Mutating a nanobody against a Taeniidae thioredoxin fold

The target was a thioredoxin fold from Taeniidae, possibly one domain of a larger protein: MPEILKIISRAQLEHAIKRSYSQPVVILVTTTNCFACCFAESSIKSRAERSPHAYYAILDGSKFPDVVQQFRIEYYPAYLLFRHGKLQKSTSGINAEGVDAFFNSF

The starting nanobody, numbered sequentially along its chain, was: EVQLVESGGGLVQPGGSLTLSCAASGFTFSTYNMAWYRQAPGKKRELVAGVLNDGITLYMDSVKGRFTISRDNAKNSVYLQMNSLRAEDTAVYYCAASTVRDAAYLYWGQGTLVTVSS

Structure prediction before any mutation:
């Protein structure tokens, strides 16, 4: 069962994005007062078991407002895919079809 | 206009059971995620249980095995079956709803009081 990093510092965020030069990196962005974000956190553990080739992290967007602005996150929860140090795609919400498509794209 | 109306609160003895109901209107109920929150006096409002539009449920550890959330899309309603009630379950219980796209934006009901007391 892969460990899922909880990002609590900018150094951890930078480390996670830097890993995207060697493997897909998925960052789940949550926020406060978001019960659906709890479902997303549970779901990402299951998905990580099925796709262990990627690196997975979780970031609390309420504690990183500049990161939220940088990646133009408007809706939560948000899934961000990084490759080669850059944001490649994102999706938001908990719609199973949209989230499944996101996870099938790497 | 989104409306959520809770009912079923009341006074119950420790170990007892109670069913809360939430009637929803003003949106396409089957496409929304539903949840119950509670707020005890002097404490922050906290999540109790949630059910997604596709039926997947989540429970906080404090209520697992005692509470059951369910939804009836035909009646535009969500329910919370509360069993083995304890004094610490005393709170105002709130129904909440969100869309699948923006799950951080919540619509709230007015709340229903549950008092667990001998």
């Amino acid at each position: 069962m892969p460990e899922i990093l909880k990002i609590i510092s900018r150094a951890q965020l930078e480390h996670a994005i830097k890993r995207s030069y060697s493997q897909p990196v998925v960052i789940l962005v949550t926020t406060t007062n978001c019960f659906a974000c709890c479902f997303a956190e549970s779901s990402i553990k299951s998905r990580a078991e099925r796709s262990p080739h990627a690196y997975y992290a979780i970031l609390d967007g309420s504690k990183f407002p500049d990161v939220v602005q940088q990646f133009r996150i408007e809706y939560y929860p948000a899934y961000l895919l990084f490759r080669h140090g850059k944001l490649q795609k994102s999706t938001s919400g908990i719609n199973a079809e949209g989230v499944d498509a996101f996870f099938n794209s790497f | 206009e989104v409306q959520l109306v809770e009912s079923g609160g009341g006074l119950v003895q420790p170990g007892g059971s109670l069913t809360l109901s939430c009637a929803a209107s003003g949106f396409t109920f089957s496409t929304y995620n539903m949840a119950w929150y509670r707020q005890a006096p002097g404490k922050k409002r906290e999540l109790v249980a949630g059910v997604l539009n596709d039926g997947i449920t989540l429970y906080m550890d404090s209520v697992k095995g005692r509470f059951t959330i369910s939804r009836d899309n035909a009646k535009n309603s969500v329910y919370l079956q509360m069993n083995s009630l304890r004094a610490e379950d005393t709170a105002v219980y709130y129904c909440a709803a969100s869309t699948v796209r923006d799950a951080a934006y919540l619509y709230w009901g007015q709340g229903t009081l549950v008092t667990v007391s001998s």

All structures and binding effects described here were computed, and none was measured.

1. The first step combined L52F, L58V and R101G, and predicted affinity worsened. In the binder's CDR2, L52 had rested against target F39 and I94, and L58 against target C38 and F39. R101 in CDR3 had met target Y75. The variant could not be placed reliably on the target, so its new contacts were unknown, and no single mutation could be blamed. The starting design remained the parent sequence.

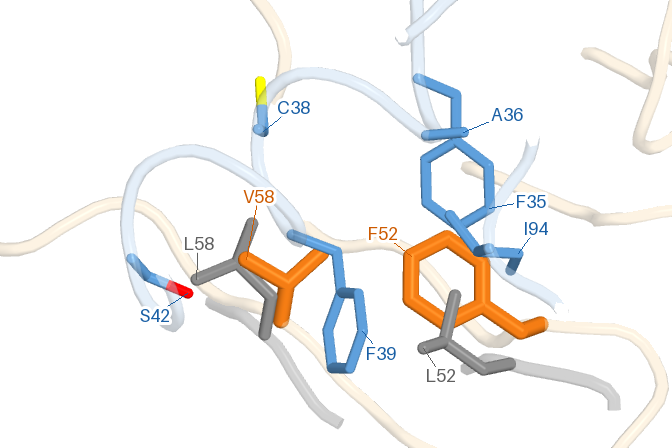
L52F and L58V near target C38, F39 and I94, with old side chains in gray, new ones in orange and target residues in blue. Only one of the repeated predictions is pictured each time, with dashes for its possible hydrogen bonds; the text counts only contacts that most of the models share.

2. A35L was predicted to disfavor complex formation. The binder's A35, in CDR1, had held its methyl group against F35 on a target helix. No dependable binding arrangement emerged with leucine, which may have been too bulky to fit beside that ring.

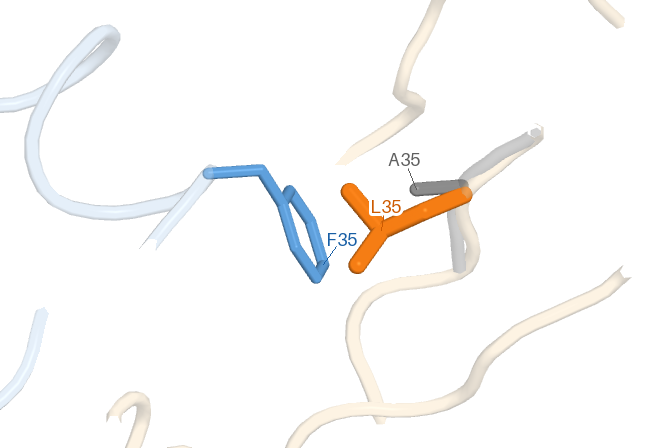
A35L beside target F35, overlaid on the parent's pose.

3. In the model, A103V appeared to compromise binding. A103 in CDR3 had touched target A36 and formed a backbone hydrogen bond with target Y76. The variant's position was uncertain, but valine branches close to the main chain and might have hindered the approach of the two backbones.

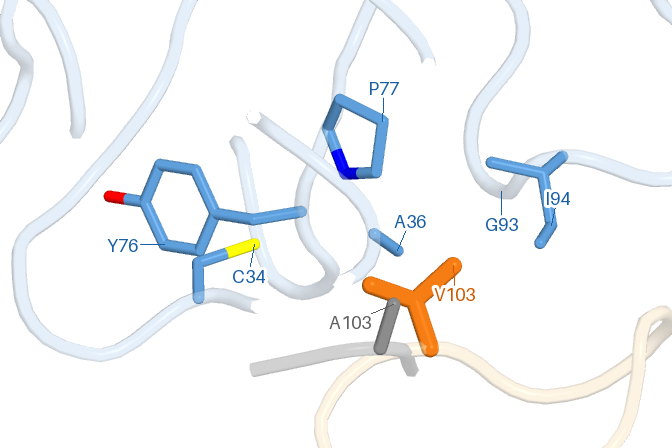
A103V among target C34, A36, Y76 and P77.

4. With S98V, computed affinity fell. S98 in CDR3 had only grazed target F35. A greasier side chain might seem a natural partner for phenylalanine, yet valine gave no well-defined complex. Serine's small size or its hydroxyl may have mattered to the loop.

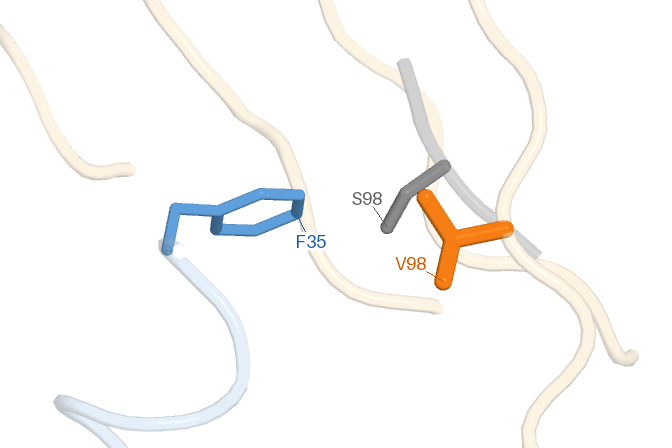
S98V next to target F35.

5. S98W likely disfavored the modelled complex. It replaced the same lightly contacting serine with a large aromatic group, and no trustworthy pose showed that group stacking on target F35. Together with valine, this suggested limited room at binder position 98.

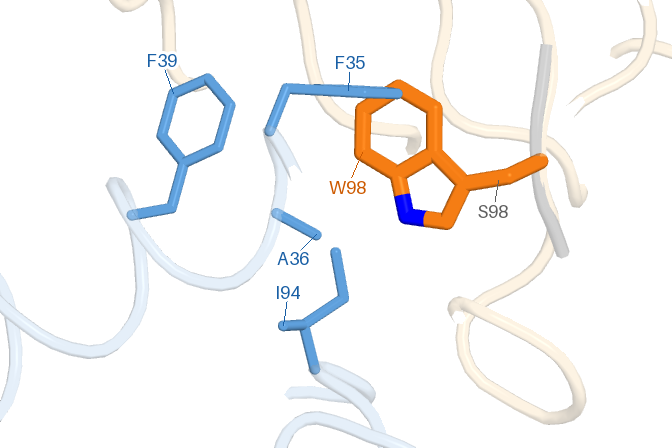
S98W superimposed on the parent's pose, with target F35, A36, F39 and I94.

6. By prediction, N33S, I56F and T57F together appeared to weaken binding. The binder's N33 had leaned on target F35, while its I56 lay against target F39 and its T57 brushed that ring. The variant had no settled placement, so the effect of shortening a CDR1 side chain could not be separated from that of adding aromatics to CDR2.

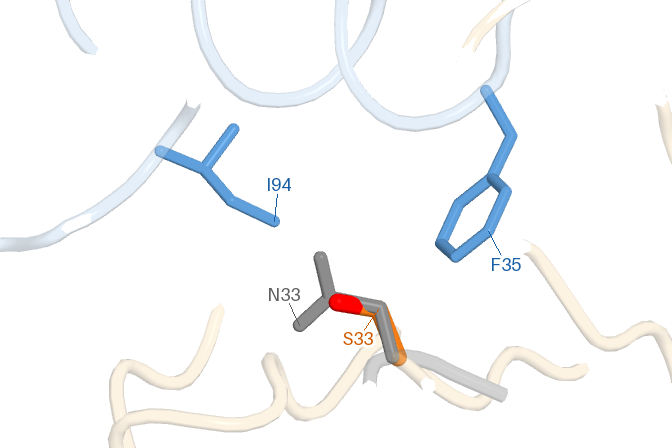
N33S in the binder, near target F35 and I94.

7. Next came A35Y, R101L and A104F, and expected affinity dropped. The original binder residues had contacted target F35, Y75 and Y76, respectively, and their replacements could not be located with confidence. Crowding at binder position 35 would agree with step 2, although either of the other mutations could have contributed.

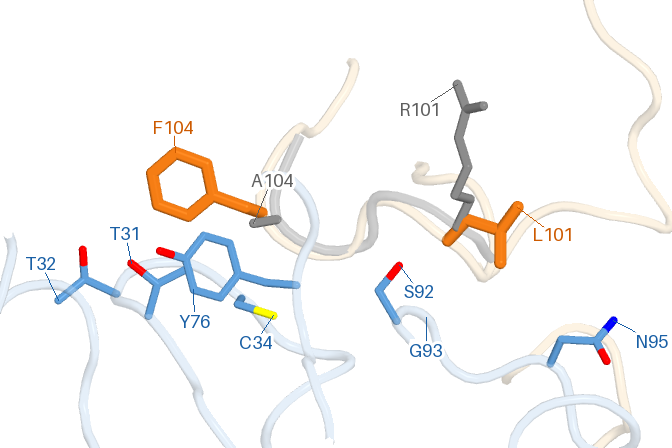
A104F and R101L overlaid on the parent's pose, near target C34, Y76 and G93.

8. L52M was computed to make complex formation less favorable. The binder's L52 had bridged target F39, in a helix, and I94, in a loop. Methionine kept the hydrophobic character but yielded no reliable pose. Its flexible, unbranched chain perhaps filled that space less well.

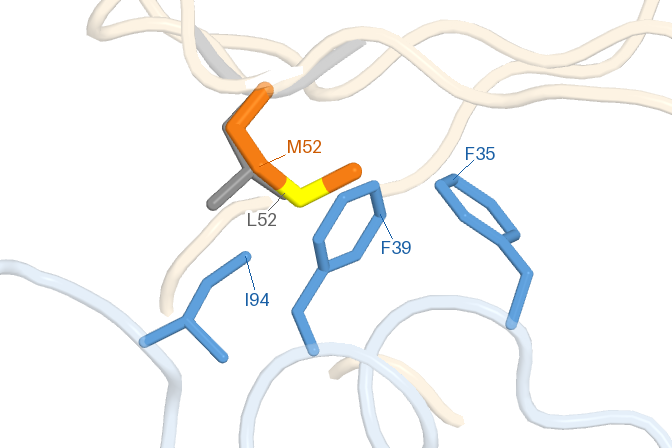
L52M laid onto the parent's pose, with target F35, F39 and I94.

9. In the calculations, V51Y appeared to impair binding. V51 in CDR2 had made no consistent contact with the target, and the variant's placement was unresolved, so contacts did not explain the result. Tyrosine may have disturbed the nanobody's own packing beneath CDR2.

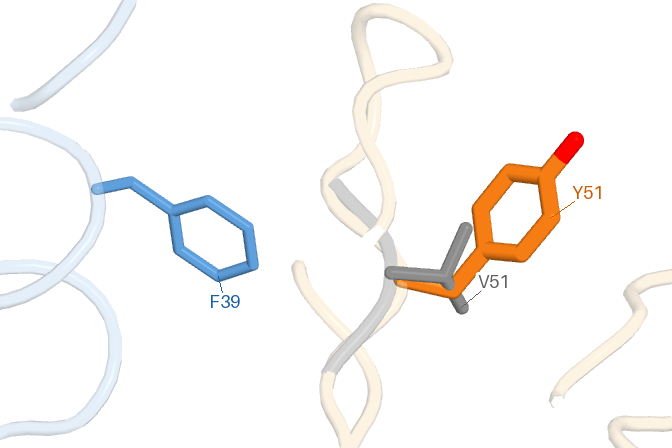
V51Y and target F39, shown in the parent's pose.

10. G50Y, V100F and D102I were introduced together, and predicted affinity declined. The binder's G50 had skimmed target F39, and its D102 had lain against target Y75. Its V100 had both packed against target I94 and hydrogen-bonded to it, backbone to backbone. No clear complex emerged. The added bulk may have interfered, but the responsible position was unknown.

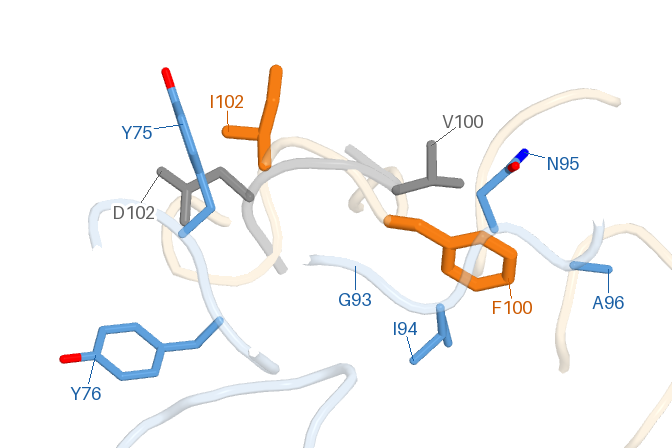
V100F and D102I near target Y75, Y76, I94 and N95.

11. V100G was expected to disfavor association. It removed the binder side chain that had rested on target I94, and the variant lacked a credible pose. Glycine can still form backbone hydrogen bonds, but its flexibility may have made this stretch of CDR3 harder to hold against the target loop.

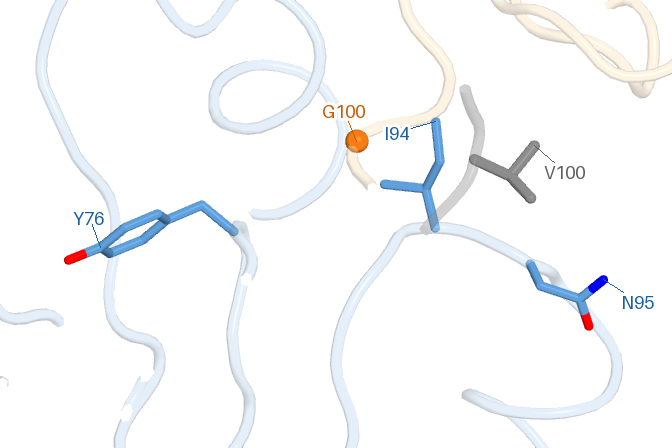
V100G overlaid on the parent's pose, beside target I94 and N95.

12. As modelled, M34G, G50D and D102T appeared to compromise binding. The binder's M34 and G50 had made only glancing contact with target F35 and F39, respectively, while its D102 had met target Y75. The new contacts could not be established. Losing methionine's internal packing or placing a charge near a hydrophobic patch were both plausible causes.

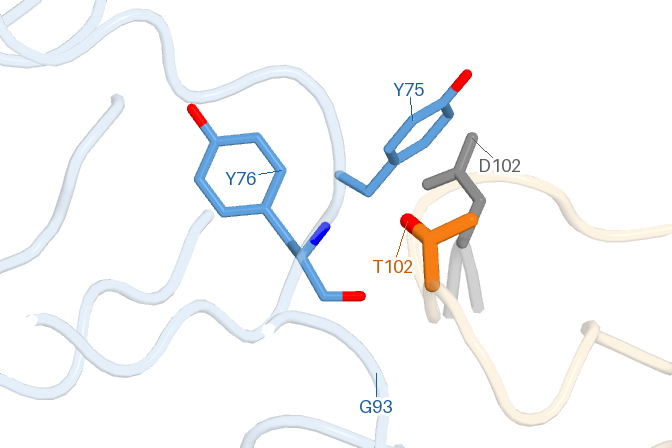
D102T superimposed on the parent's pose, with target Y75, Y76 and G93.

13. With V51I, T57I and S98L, computed affinity worsened. The binder's V51 had lacked a stable target partner, and its T57 and S98 had just reached target F39 and F35, respectively. The variant was not convincingly docked. Leucine at binder position 98 fitted the idea of limited room there, but this step did not isolate it.

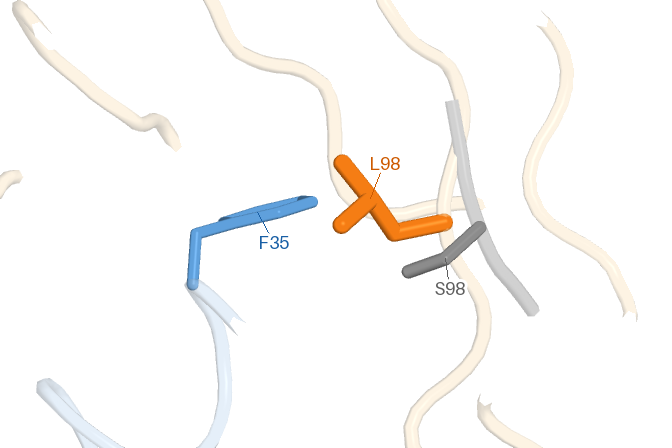
S98L beside target F35, shown in the parent's pose.

14. G50R was predicted to hinder complex formation. The binder's G50 had sat at the edge of target F39, and arginine produced no secure placement. Tyrosine and aspartate here had also belonged to poorer variants, so the position may have had little space for a side chain.

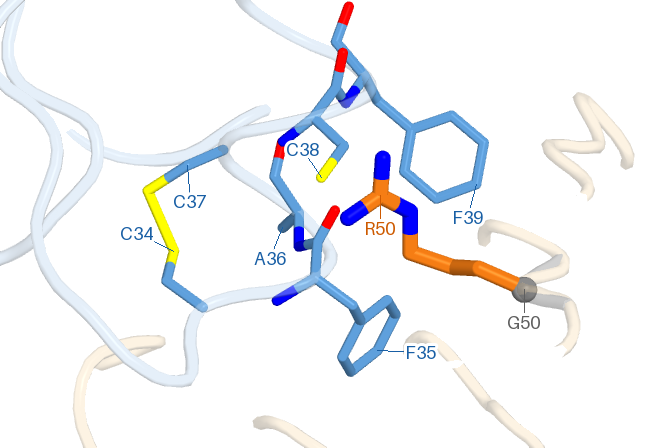
G50R laid onto the parent's pose, near target F35, C38 and F39.

15. In the model, V100T appeared to reduce binding, and the parent sequence was still the starting design. Threonine resembles valine in shape but has a hydroxyl in place of a methyl group. Without a dependable pose, it was unclear whether the packing and backbone hydrogen bond with target I94 survived.

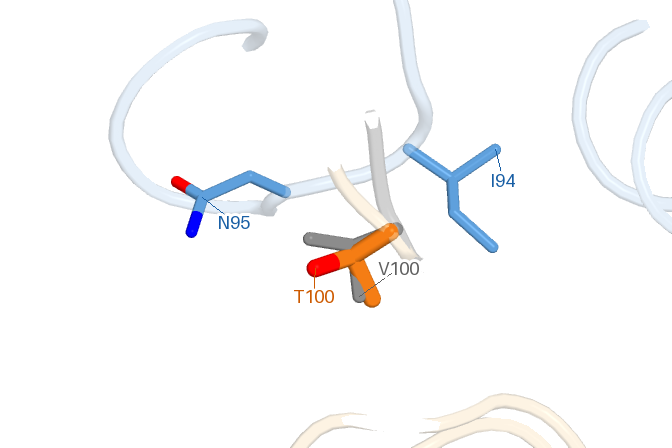
V100T overlaid on the parent's pose, with target I94 and N95.

16. I56S, T57I and V100N were introduced together, and predicted affinity improved greatly. In the binder, S56 only brushed target F39, where isoleucine had packed against it, and I57 touched that ring as lightly as threonine had. N100 kept valine's packing and backbone hydrogen bond with target I94. Elsewhere, framework Y37 gained a hydrogen bond to the backbone of target F35, while binder A103 lost contact with target A36. The new bond may have helped anchor the helix, but this step alone could not assign credit. All three mutations entered the parent sequence.

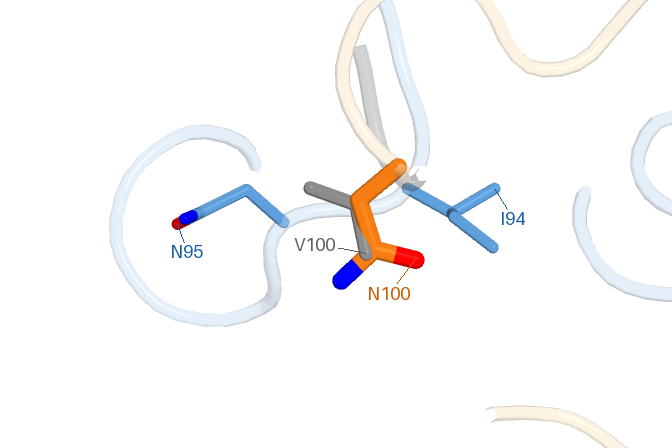
V100N beside target I94 and N95.

17. The reversion N100V was computed to disfavor complex formation strongly, so asparagine stayed. This isolated binder position 100 and showed that asparagine mattered, at least alongside S56 and I57. Both residues made the same kinds of contact with target I94, leaving the difference unexplained. Polarity alone seemed insufficient, given threonine's result. Asparagine may have suited the loop's shape because it lacks the early branch of valine and threonine, is less flexible than glycine and is smaller than phenylalanine.

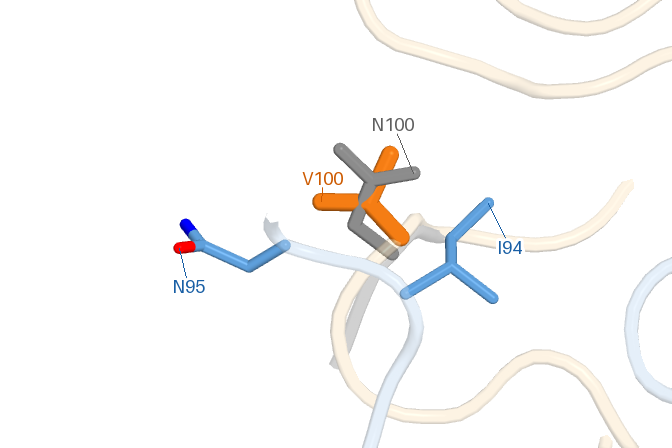
N100V beside target I94 and N95.

18. With Y105K, expected affinity improved, and the mutation joined the parent sequence. Neither tyrosine nor lysine at this CDR3 position had a lasting target contact. In CDR2, however, D54 gained a hydrogen bond to target N95, and L52 lost its contact with target I94. The benefit was probably indirect, perhaps arising from a shift in how the nanobody sat.

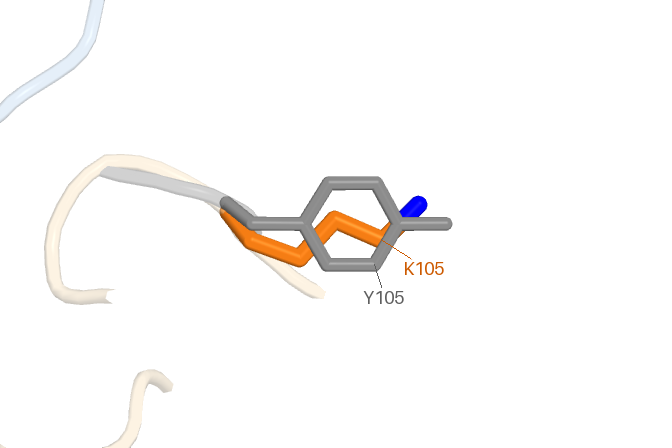
Y105K, with no target residue close enough to be drawn.

The best design carried I56S, T57I, V100N and Y105K. It was predicted to bind far better than the starting nanobody, with moderate confidence in its interface. Its sequence was: EVQLVESGGGLVQPGGSLTLSCAASGFTFSTYNMAWYRQAPGKKRELVAGVLNDGSILYMDSVKGRFTISRDNAKNSVYLQMNSLRAEDTAVYYCAASTNRDAAKLYWGQGTLVTVSS

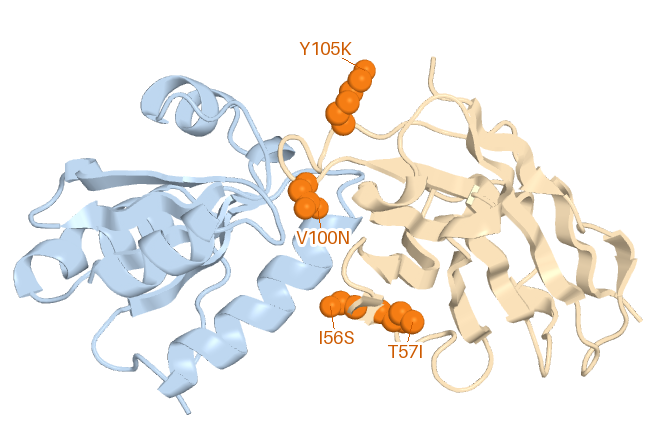
The final complex, with the target in pale blue, the binder in pale orange and the side chains that differ from the start as orange spheres.

The predictions favored a binder that enclosed the target's helical hydrophobic patch. Target F35 was surrounded by the binder's N33, A35, Y37, L47, S98 and L106, with Y37 also hydrogen-bonding to its backbone. The binder's leucines at 47, 52 and 58, together with S56, covered target C38 and F39. Small residues were preferred at binder positions 35, 50 and 98, and leucine was preferred over methionine at 52.

Along the target's loops, the favored design relied on hydrogen bonds as well as packing. The binder's N100 and A103 paired with the backbones of target I94 and Y76, respectively, and its D54 bonded to target N95. Its D102 lay against target Y75, and its A104 against target C34 and Y76. Asparagine at binder position 100 was the clearest preference, and lysine was favored over tyrosine at 105, whereas the separate contributions of S56 and I57 remained unknown.

The predictions argued against enlarging the binder's A35, G50, S98 or A103, against tyrosine at 51, and against glycine, threonine or valine at 100. Although the target presented several aromatic rings, the favored binder seemed to leave room for them, and no variant that simply added hydrophobic bulk was predicted to bind better.